Mutations in a nanobody against FlgN

The target was the FlgN protein from Clostridiaceae: MIEKLIYVFEKEKEALKILLNLLEQQHEYLTKEDVFALDAIVKKIENANKDVASLEMERRSITGEQSIREIVKNFGNENLDLLYREIQHLLHELKTQKDSNDILIRQGLGFTTQILDFINPSGKTPKTYNSYGKVKR

The starting nanobody, numbered sequentially rather than by an antibody scheme, was: QVQLVESGGGLVRTGGSLRLSCAASGSNIGSSSMKWYRQAPGLQREWIATIGRFRPPYYASSVEGRFTGSRENEETVYLYLNNLEPEDTAVYYCEVMNRETAVTYWGQGTQVTVSS

Computed backbone of the complex, before any changes:
């Protein structure tokens, strides 16, 4: 059990690092307004998210409903403890980077909304906005 | 082909300070975080700090408040070690990921020794 858990944590750590790297690239492309790079990175981020989700499912199959923190504490293994702590800091970094990227994305959406309100001050966006704007899938 | 060179290690008394440098050379590391790890004798390599480009530095609880990281440019980061204790004795490594290949690179490390 502990050997399999260590293996999954090592894989999850690497997958989180890859996802973080992609979010850092996304931030750069957002500031540069590089629409082609932004479009191209979407699939990479999706694939990285799928890899993380897959590893989380595998981790849950090992730990079940037990607290990960308690399992790590109960094993008392230094390697497992260091991996757990590294995963926790990576999750924090991912949240921080995602929040930063979300601010830039919202600023872009907010600017578009302000322009539409200026052109059409009715307070309600016509259906043509929905017809010309793409619904994110 | 990324090369990382850590420097600035040395022997220091308890309570002393050092500044570590990590210089990366090679391609496609511009947006990547640069991370600091350390390995004490007989122990596993431990993450201690991350120096990102687009967010504040983040630290392990064991060094928070004593260590400060900064980025000079896309290829060079520093780690300022203050109020050093014997438990900080380790080889300090820098890590970076190539943004295109996702391959992780490490430097050779720089020895920090804290005497009581």
């Amino acid at each position: 059990m502990i050997e399999k858990l260590i293996y999954v944590f090592e894989k999850e750590k690497e997958a989180l690092k890859i996802l973080l790297n992609l979010l850092e690239q996304q931030h750069e492309y957002l500031t540069k307004e590089d629409v082609f790079a932004l479009d191209a990175i979407v699939k990479k981020i999706e694939n990285a998210n799928k890899d993380v989700a897959s590893l989380e499912m595998e981790r849950r199959s090992i730990t079940g409903e037990q607290s990960i923190r308690e399992i790590v504490k109960n094993f008392g293994n230094e390697n497992l403890d260091l991996l757990y702590r590294e995963i926790q800091h990576l999750l924090h970094e991912l949240k921080t980077q995602k929040d930063s990227n979300d601010i830039l994305i919202r600023q872009g959406l907010g600017f578009t909304t302000q322009i539409l309100d200026f052109i059409n001050p009715s307070g309600k966006t016509p259906k043509t906005y929905n017809s010309y704007g793409k619904v994110k899938r | 082909q990324v090369q990382l060179v850590e420097s600035g290690g040395g022997l220091v008394r308890t309570g002393g300070s050092l500044r570590l440098s990590c210089a990366a050379s090679g391609s496609n590391i511009g947006s990547s975080s640069m991370k600091w790890y350390r390995q004490a004798p007989g122990l596993q390599r431990e993450w201690i700090a991350t120096i990102g480009r687009f967010r504040p530095p983040y630290y392990a609880s064991s060094v928070e408040g004593r260590f400060t990281g900064s980025r000079e440019n896309e290829e060079t980061v520093y780690l300022y070690l203050n109020n050093l204790e014997p438990e900080d004795t380790a080889v300090y490594y820098c890590e970076v990921m190539n943004r295109e290949t996702a391959v992780t690179y490490w430097g050779q490390g720089t020895q920090v020794t804290v005497s009581s």

All the structures and changes in binding described here came from prediction, and none was measured.

The first variant, S33I+Y58L, was expected to hurt binding badly. In the starting design, our initial baseline, S33 in CDR1 hydrogen-bonded to the target's E24, through the backbone as well as the side chain. Y58 in CDR2 lay against the target's H89, H92 and E93. The mutant could not be placed reliably on FlgN, and neither mutation could be blamed separately.

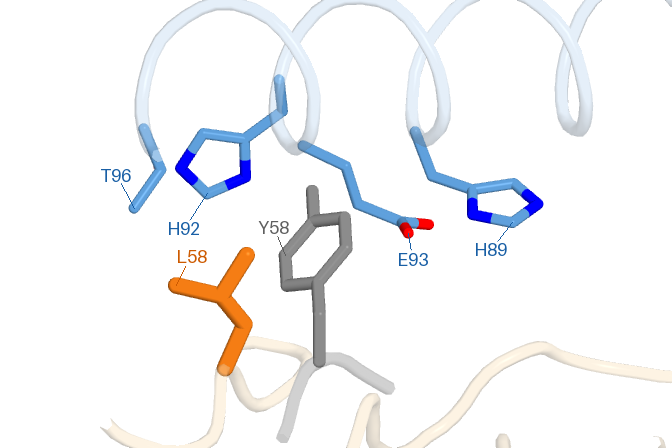
Y58L is shown with the old side chain in gray, the new one in orange, and target residues H89, H92, E93 and T96 in blue. Here and below, any dashes link polar atoms that lie close in one sampled model; only those that persist from model to model count as bonds in the text.

Next came S31E, also expected to hurt a great deal. This CDR1 serine only grazed the target's E24, Q25 and E28, and glutamate found no lasting partner. The binder also lost the backbone hydrogen bond from S33 to target E24 and the packing of Q44 against target L82. An acid so near other acids may have pushed the loop away.

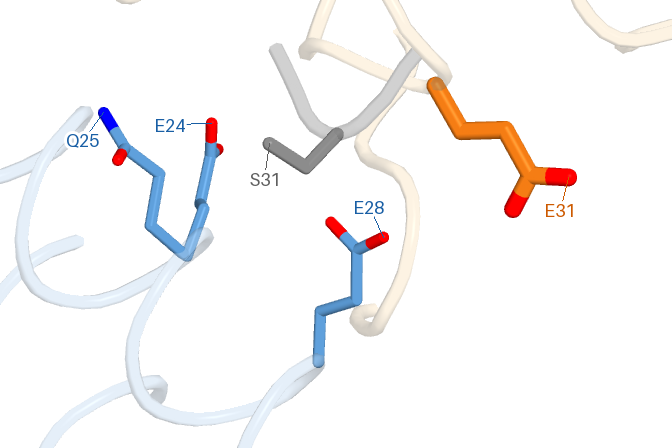
S31E is shown beside target residues E24, Q25 and E28.

With T50Y+Y58S, in CDR2, the prediction was that binding would be severely hurt. T50 had packed against and hydrogen-bonded to the target's E93. Tyrosine reached further, touching L20 and E24 as well and bonding to E24, while the binder's new S58 bonded to E93. But the binder's K35 lost its salt bridge to E93, and its R55 came away from L20. The new contacts probably did not repay what they displaced.

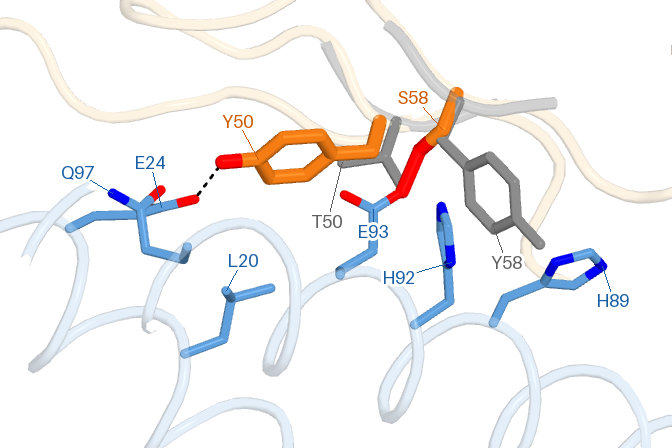
T50Y+Y58S is shown among target residues L20, E24, H89, H92, E93 and Q97.

Y58N on its own was expected to help. Where tyrosine had rested against the target's H89, H92 and E93, asparagine hardly reached them. Elsewhere, the binder's S31 gained packing against target E28, while Q44 left target L82 and R99 lost its backbone bond to target N21. These contacts did not readily explain the gain, though the ring was apparently dispensable. This variant became the baseline.

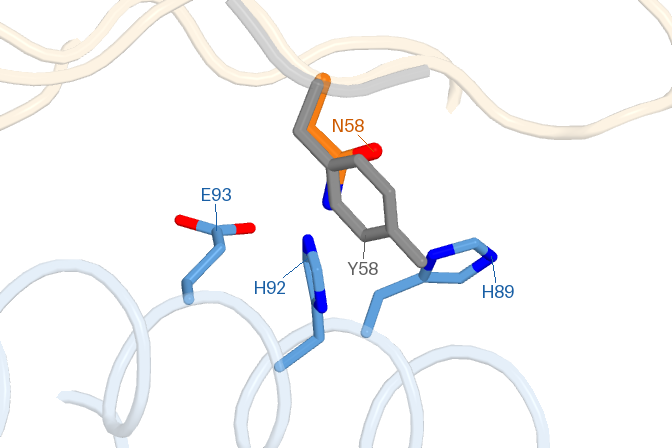
Y58N is shown facing target residues H89, H92 and E93.

From there, G30Y+N58G was predicted to help further. Position 30 in CDR1 had no consistent contact before or after, and glycine at 58 only brushed the target's H89. Other contacts shifted: the binder's S31 moved from target E28 to N21, S32 moved from N21 to E24, R99 recovered its backbone bond to N21, and T50 lost its hydrogen bond to E93. The credit could not be divided, and both mutations entered the baseline.

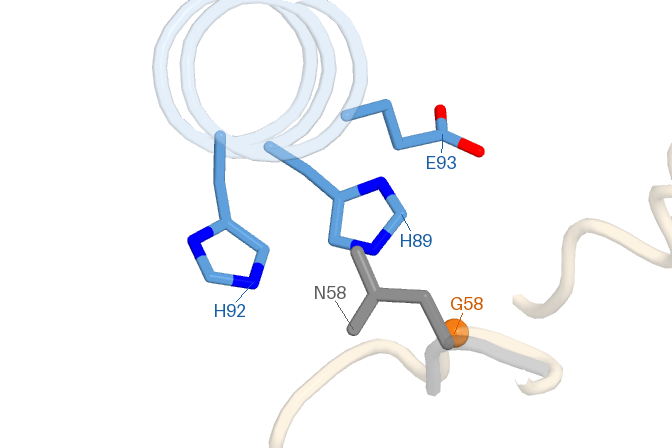
N58G is shown with target residues H89, H92 and E93.

S33H was expected to hurt severely. Serine had been hydrogen-bonded to the target's E24, and with histidine no dependable binding arrangement emerged. Because this mutation came alone, it pointed directly at position 33. A small hydroxyl probably fitted against that carboxylate in a space that a ring could not comfortably occupy.

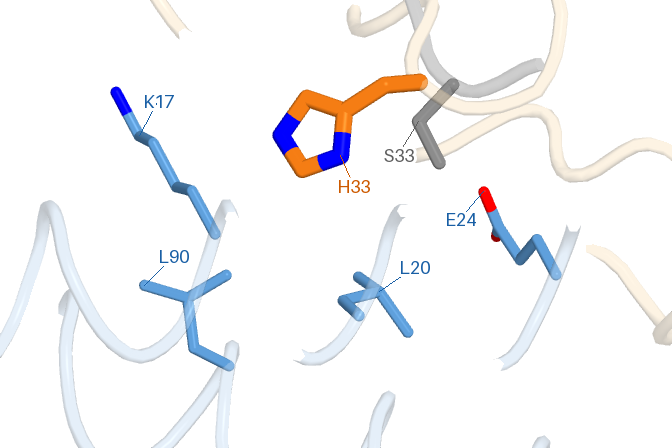
S33H is shown near target residues K17, L20, E24 and L90.

The pair S32D+R99L was predicted to hurt greatly as well. S32 had leaned on the target's E24, while R99 in CDR3 had made backbone hydrogen bonds to N21 and Q25 and a salt bridge to E28. The variant gave no trustworthy complex. Adding an acid and removing a base beside an acidic patch was a plausible cause, but the two effects were not separated.

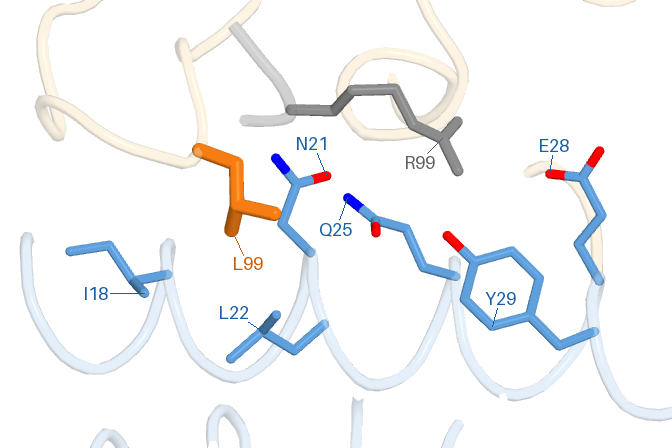
R99L is shown with target residues including N21, Q25 and E28.

F54W was expected to make little difference. At this CDR2 position, tryptophan covered the target's E24, H27 and E28 just as phenylalanine had. Either aromatic ring seemed to serve, with the larger one finding no new partner, so the baseline kept F54.

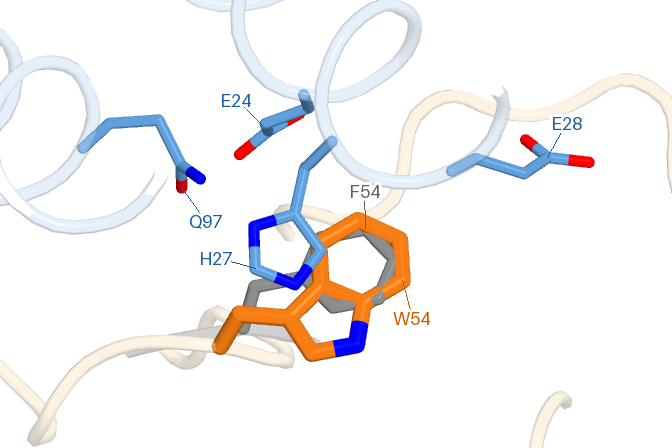
F54W is shown against target residues E24, H27 and E28.

In CDR3, E95V was expected to hurt binding sharply. Glutamate had formed a salt bridge with the target's K17, and with valine the nanobody's placement became uncertain. A short, nonpolar side chain could offer the lysine no countercharge, which suggested that this pairing was an anchor.

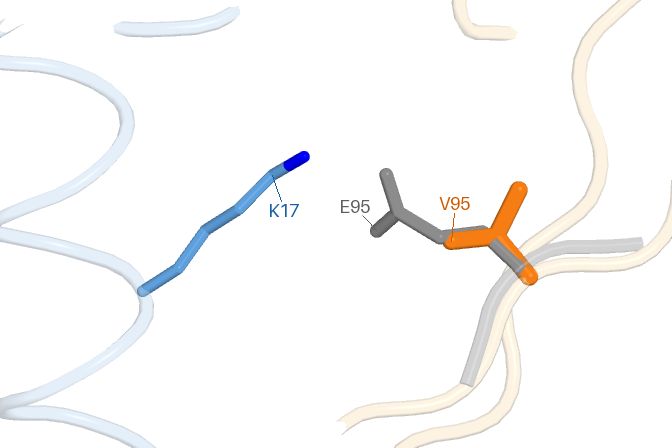
E95V, laid onto the baseline's pose, is shown with target residue K17.

For M97N, also in CDR3, the expectation was again that it would hurt a lot. Methionine had lain along the target's K17 and N21. Asparagine hydrogen-bonded to N21 instead, and the binder's N98 gained a backbone bond there, but K17 lost its contacts with binder positions 35, 37 and 97. The flexible, nonpolar methionine seemed to be worth more than the added polar bonds.

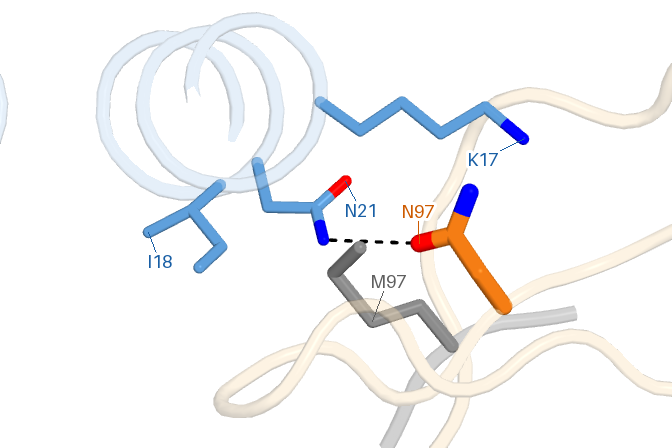
M97N is shown beside target residues K17, I18 and N21.

Two mutations in the same loop, R99N+A102Q, were expected to help. Asparagine gave up arginine's salt bridge to the target's E28 and its backbone bond to N21, but kept the packing and backbone bond at Q25. Glutamine preserved alanine's contact with target I18 and was long enough to add a hydrogen bond to N21. In CDR1, S31 now bonded to target E28 and S32 to N21. This reorganized polar network may have accounted for the gain, although neither mutation was tried alone. Both joined the baseline.

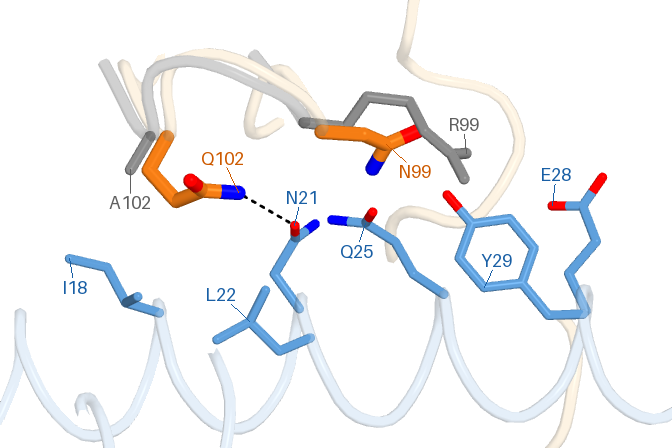
R99N+A102Q is shown with target residues including I18, N21, Q25 and E28.

Against that baseline, S31D+N98L was predicted to hurt. Serine had packed against the target's Q25 and bonded to E28, whereas aspartate put a negative charge close to E28. The binder's S32 lost its bond to target N21, and S33 its backbone bond to E24. Position 98 in CDR3 only skimmed N21 either way, so repulsion at 31 was the likelier explanation, in keeping with S31E.

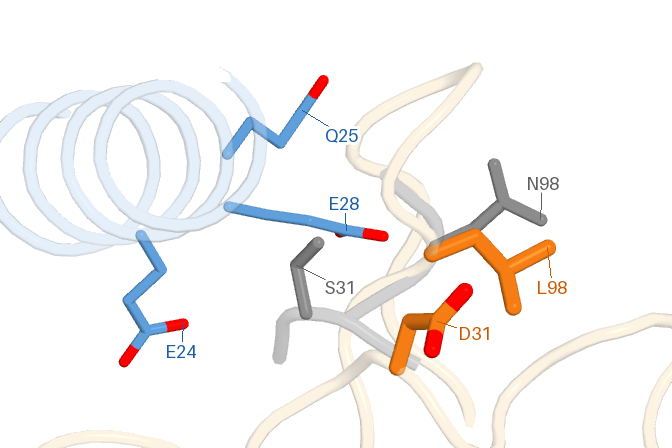
S31D+N98L is shown with target residues E24, Q25 and E28.

R55D was expected to hurt heavily. This CDR2 arginine had formed salt bridges with the target's E24 and E93, hydrogen-bonded to Q97, and packed against L20 and T96. With aspartate, no convincing complex was found. Presumably the short acid could not span that surface and was repelled by the glutamates that arginine had bridged.

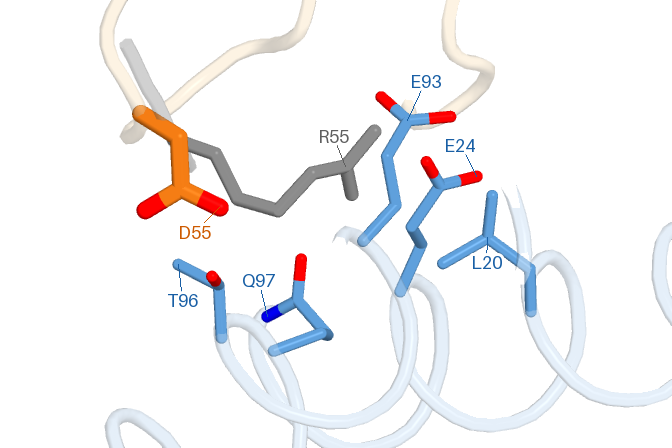
R55D, laid onto the baseline's pose, is shown with target residues L20, E24, E93, T96 and Q97.

Then came S33T+M97L, which was predicted to hurt badly. Threonine kept serine's hydrogen bonds to the target's E24, and leucine kept methionine's packing against K17, I18 and N21. The binder's N99 even gained a bond to N21. The contacts did not explain this result, a reminder that keeping the same partners need not preserve predicted binding.

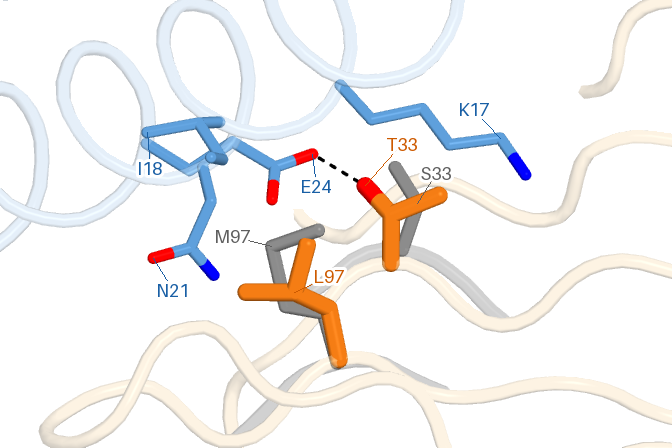
S33T+M97L is shown among target residues K17, I18, N21 and E24.

S32T+S33K was likewise expected to hurt a great deal. Threonine lost serine's bond to the target's N21, while lysine replaced the hydrogen bonds at 33 with salt bridges to E24 and E93. Despite some new contacts elsewhere, the binder's S31 let go of target Q25 and E28, and K35 came off K17. The extra bulk may have unsettled CDR1 more than the matching charge could offset.

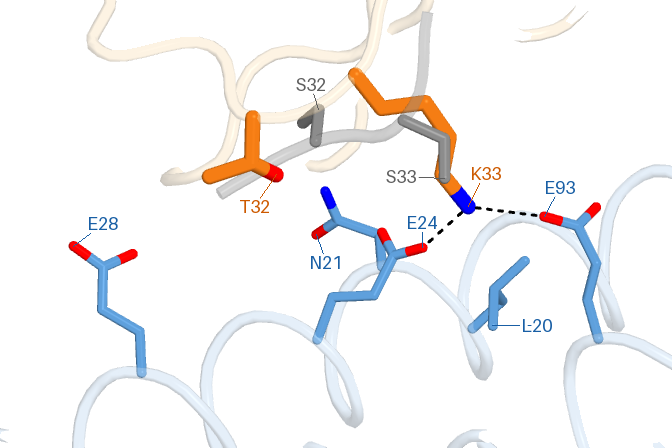
S32T+S33K is shown with target residues L20, N21, E24, E28 and E93.

With R55E+E95D, binding was expected to be hurt severely. The first mutation put an acid where arginine had bridged the target's E24 and E93, and the second shortened the side chain paired with K17. The resulting complex was too uncertain to read. Given R55D, the charge reversal could have been enough, so the effect of aspartate at 95 remained unknown.

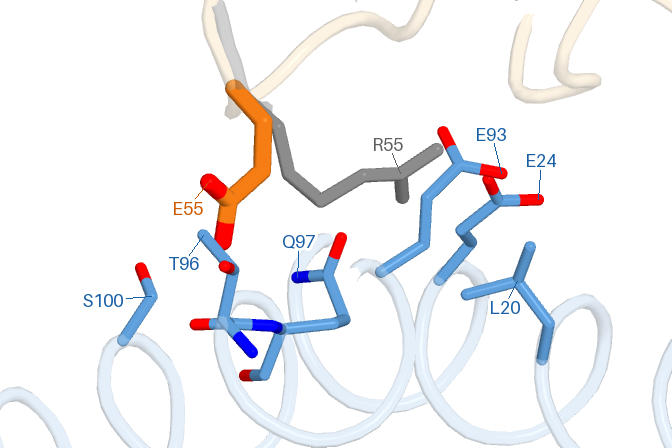
R55E, laid onto the baseline's pose, is shown with target residues including L20, E24, E93 and Q97.

S31V+E95R was predicted to hurt by a wide margin. Valine removed the hydroxyl that had bonded to the target's E28, and arginine put a positive charge where glutamate had met K17. The nanobody had no well-defined position on the target. Loss of the lysine's partner would fit the E95V result, though valine may also have contributed.

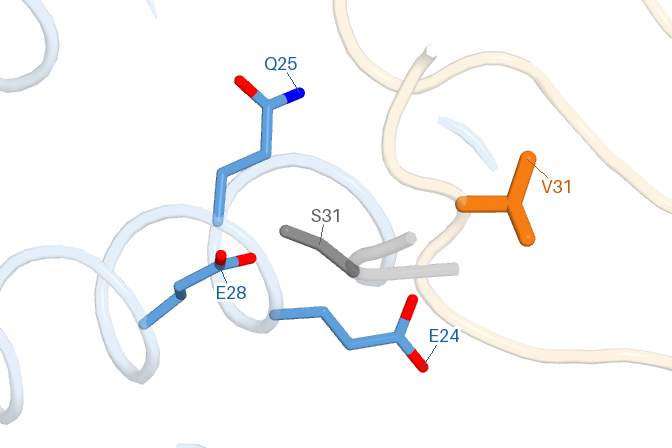
S31V, laid onto the baseline's pose, is shown with target residues E24, Q25 and E28.

R55G+N99D was expected to hurt greatly. Glycine removed the side chain that had reached the target's E24, E93 and Q97, while aspartate brought a negative charge to the position beside Q25. No reliable complex emerged. Both mutations made the binder more negative opposite an acidic surface, which was a possible cause, but their shares were unresolved.

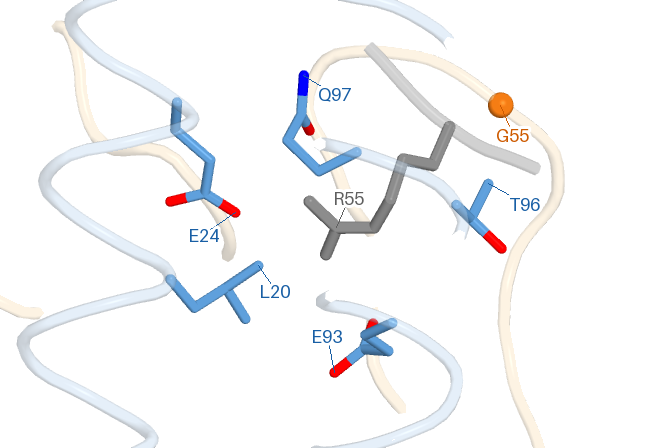
R55G, laid onto the baseline's pose, is shown with target residues L20, E24, E93, T96 and Q97.

The best design overall carried G30Y+Y58G+R99N+A102Q. It was predicted to bind far better than the start, with a confidently modelled interface, and its sequence was: QVQLVESGGGLVRTGGSLRLSCAASGSNIYSSSMKWYRQAPGLQREWIATIGRFRPPGYASSVEGRFTGSRENEETVYLYLNNLEPEDTAVYYCEVMNNETQVTYWGQGTQVTVSS

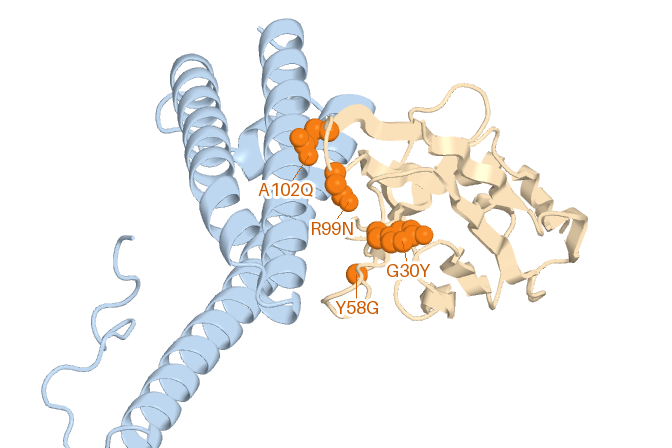
The whole final complex is shown with the target in pale blue, the binder in pale orange, and the side chains that differ from the start as orange spheres.

So what did this helical face of FlgN want from a binder? The predictions favored well-placed complementary charges: R55 bridging the target's E24 and E93, and E95 paired with its K17. The binder's K35 and R53 also made salt bridges, to E93 and E28 respectively, but were never mutated. In CDR1, the predictions favored small serines at 31, 32 and 33, hydrogen-bonded to the target's E28, N21 and E24.

For packing, they favored methionine at 97 over the target's K17, I18 and N21, and accepted either phenylalanine or tryptophan at 54. The neutral amides N99 and Q102 were favored as a pair, facing the target's Q25 and N21. Position 58 did better with asparagine than tyrosine, and better again with glycine when accompanied by Y30. The framework residues Y37, Q44, E46 and W47 extended the interface toward the target's N79, L82, E86 and H89, with their preferences untested.

The predictions argued against acids at binder positions 31 and 55, larger side chains at 33, losing the acid at 95, and trading the packing at 97 for a short polar group. Throughout, a new contact had to be weighed against the existing ones it disturbed.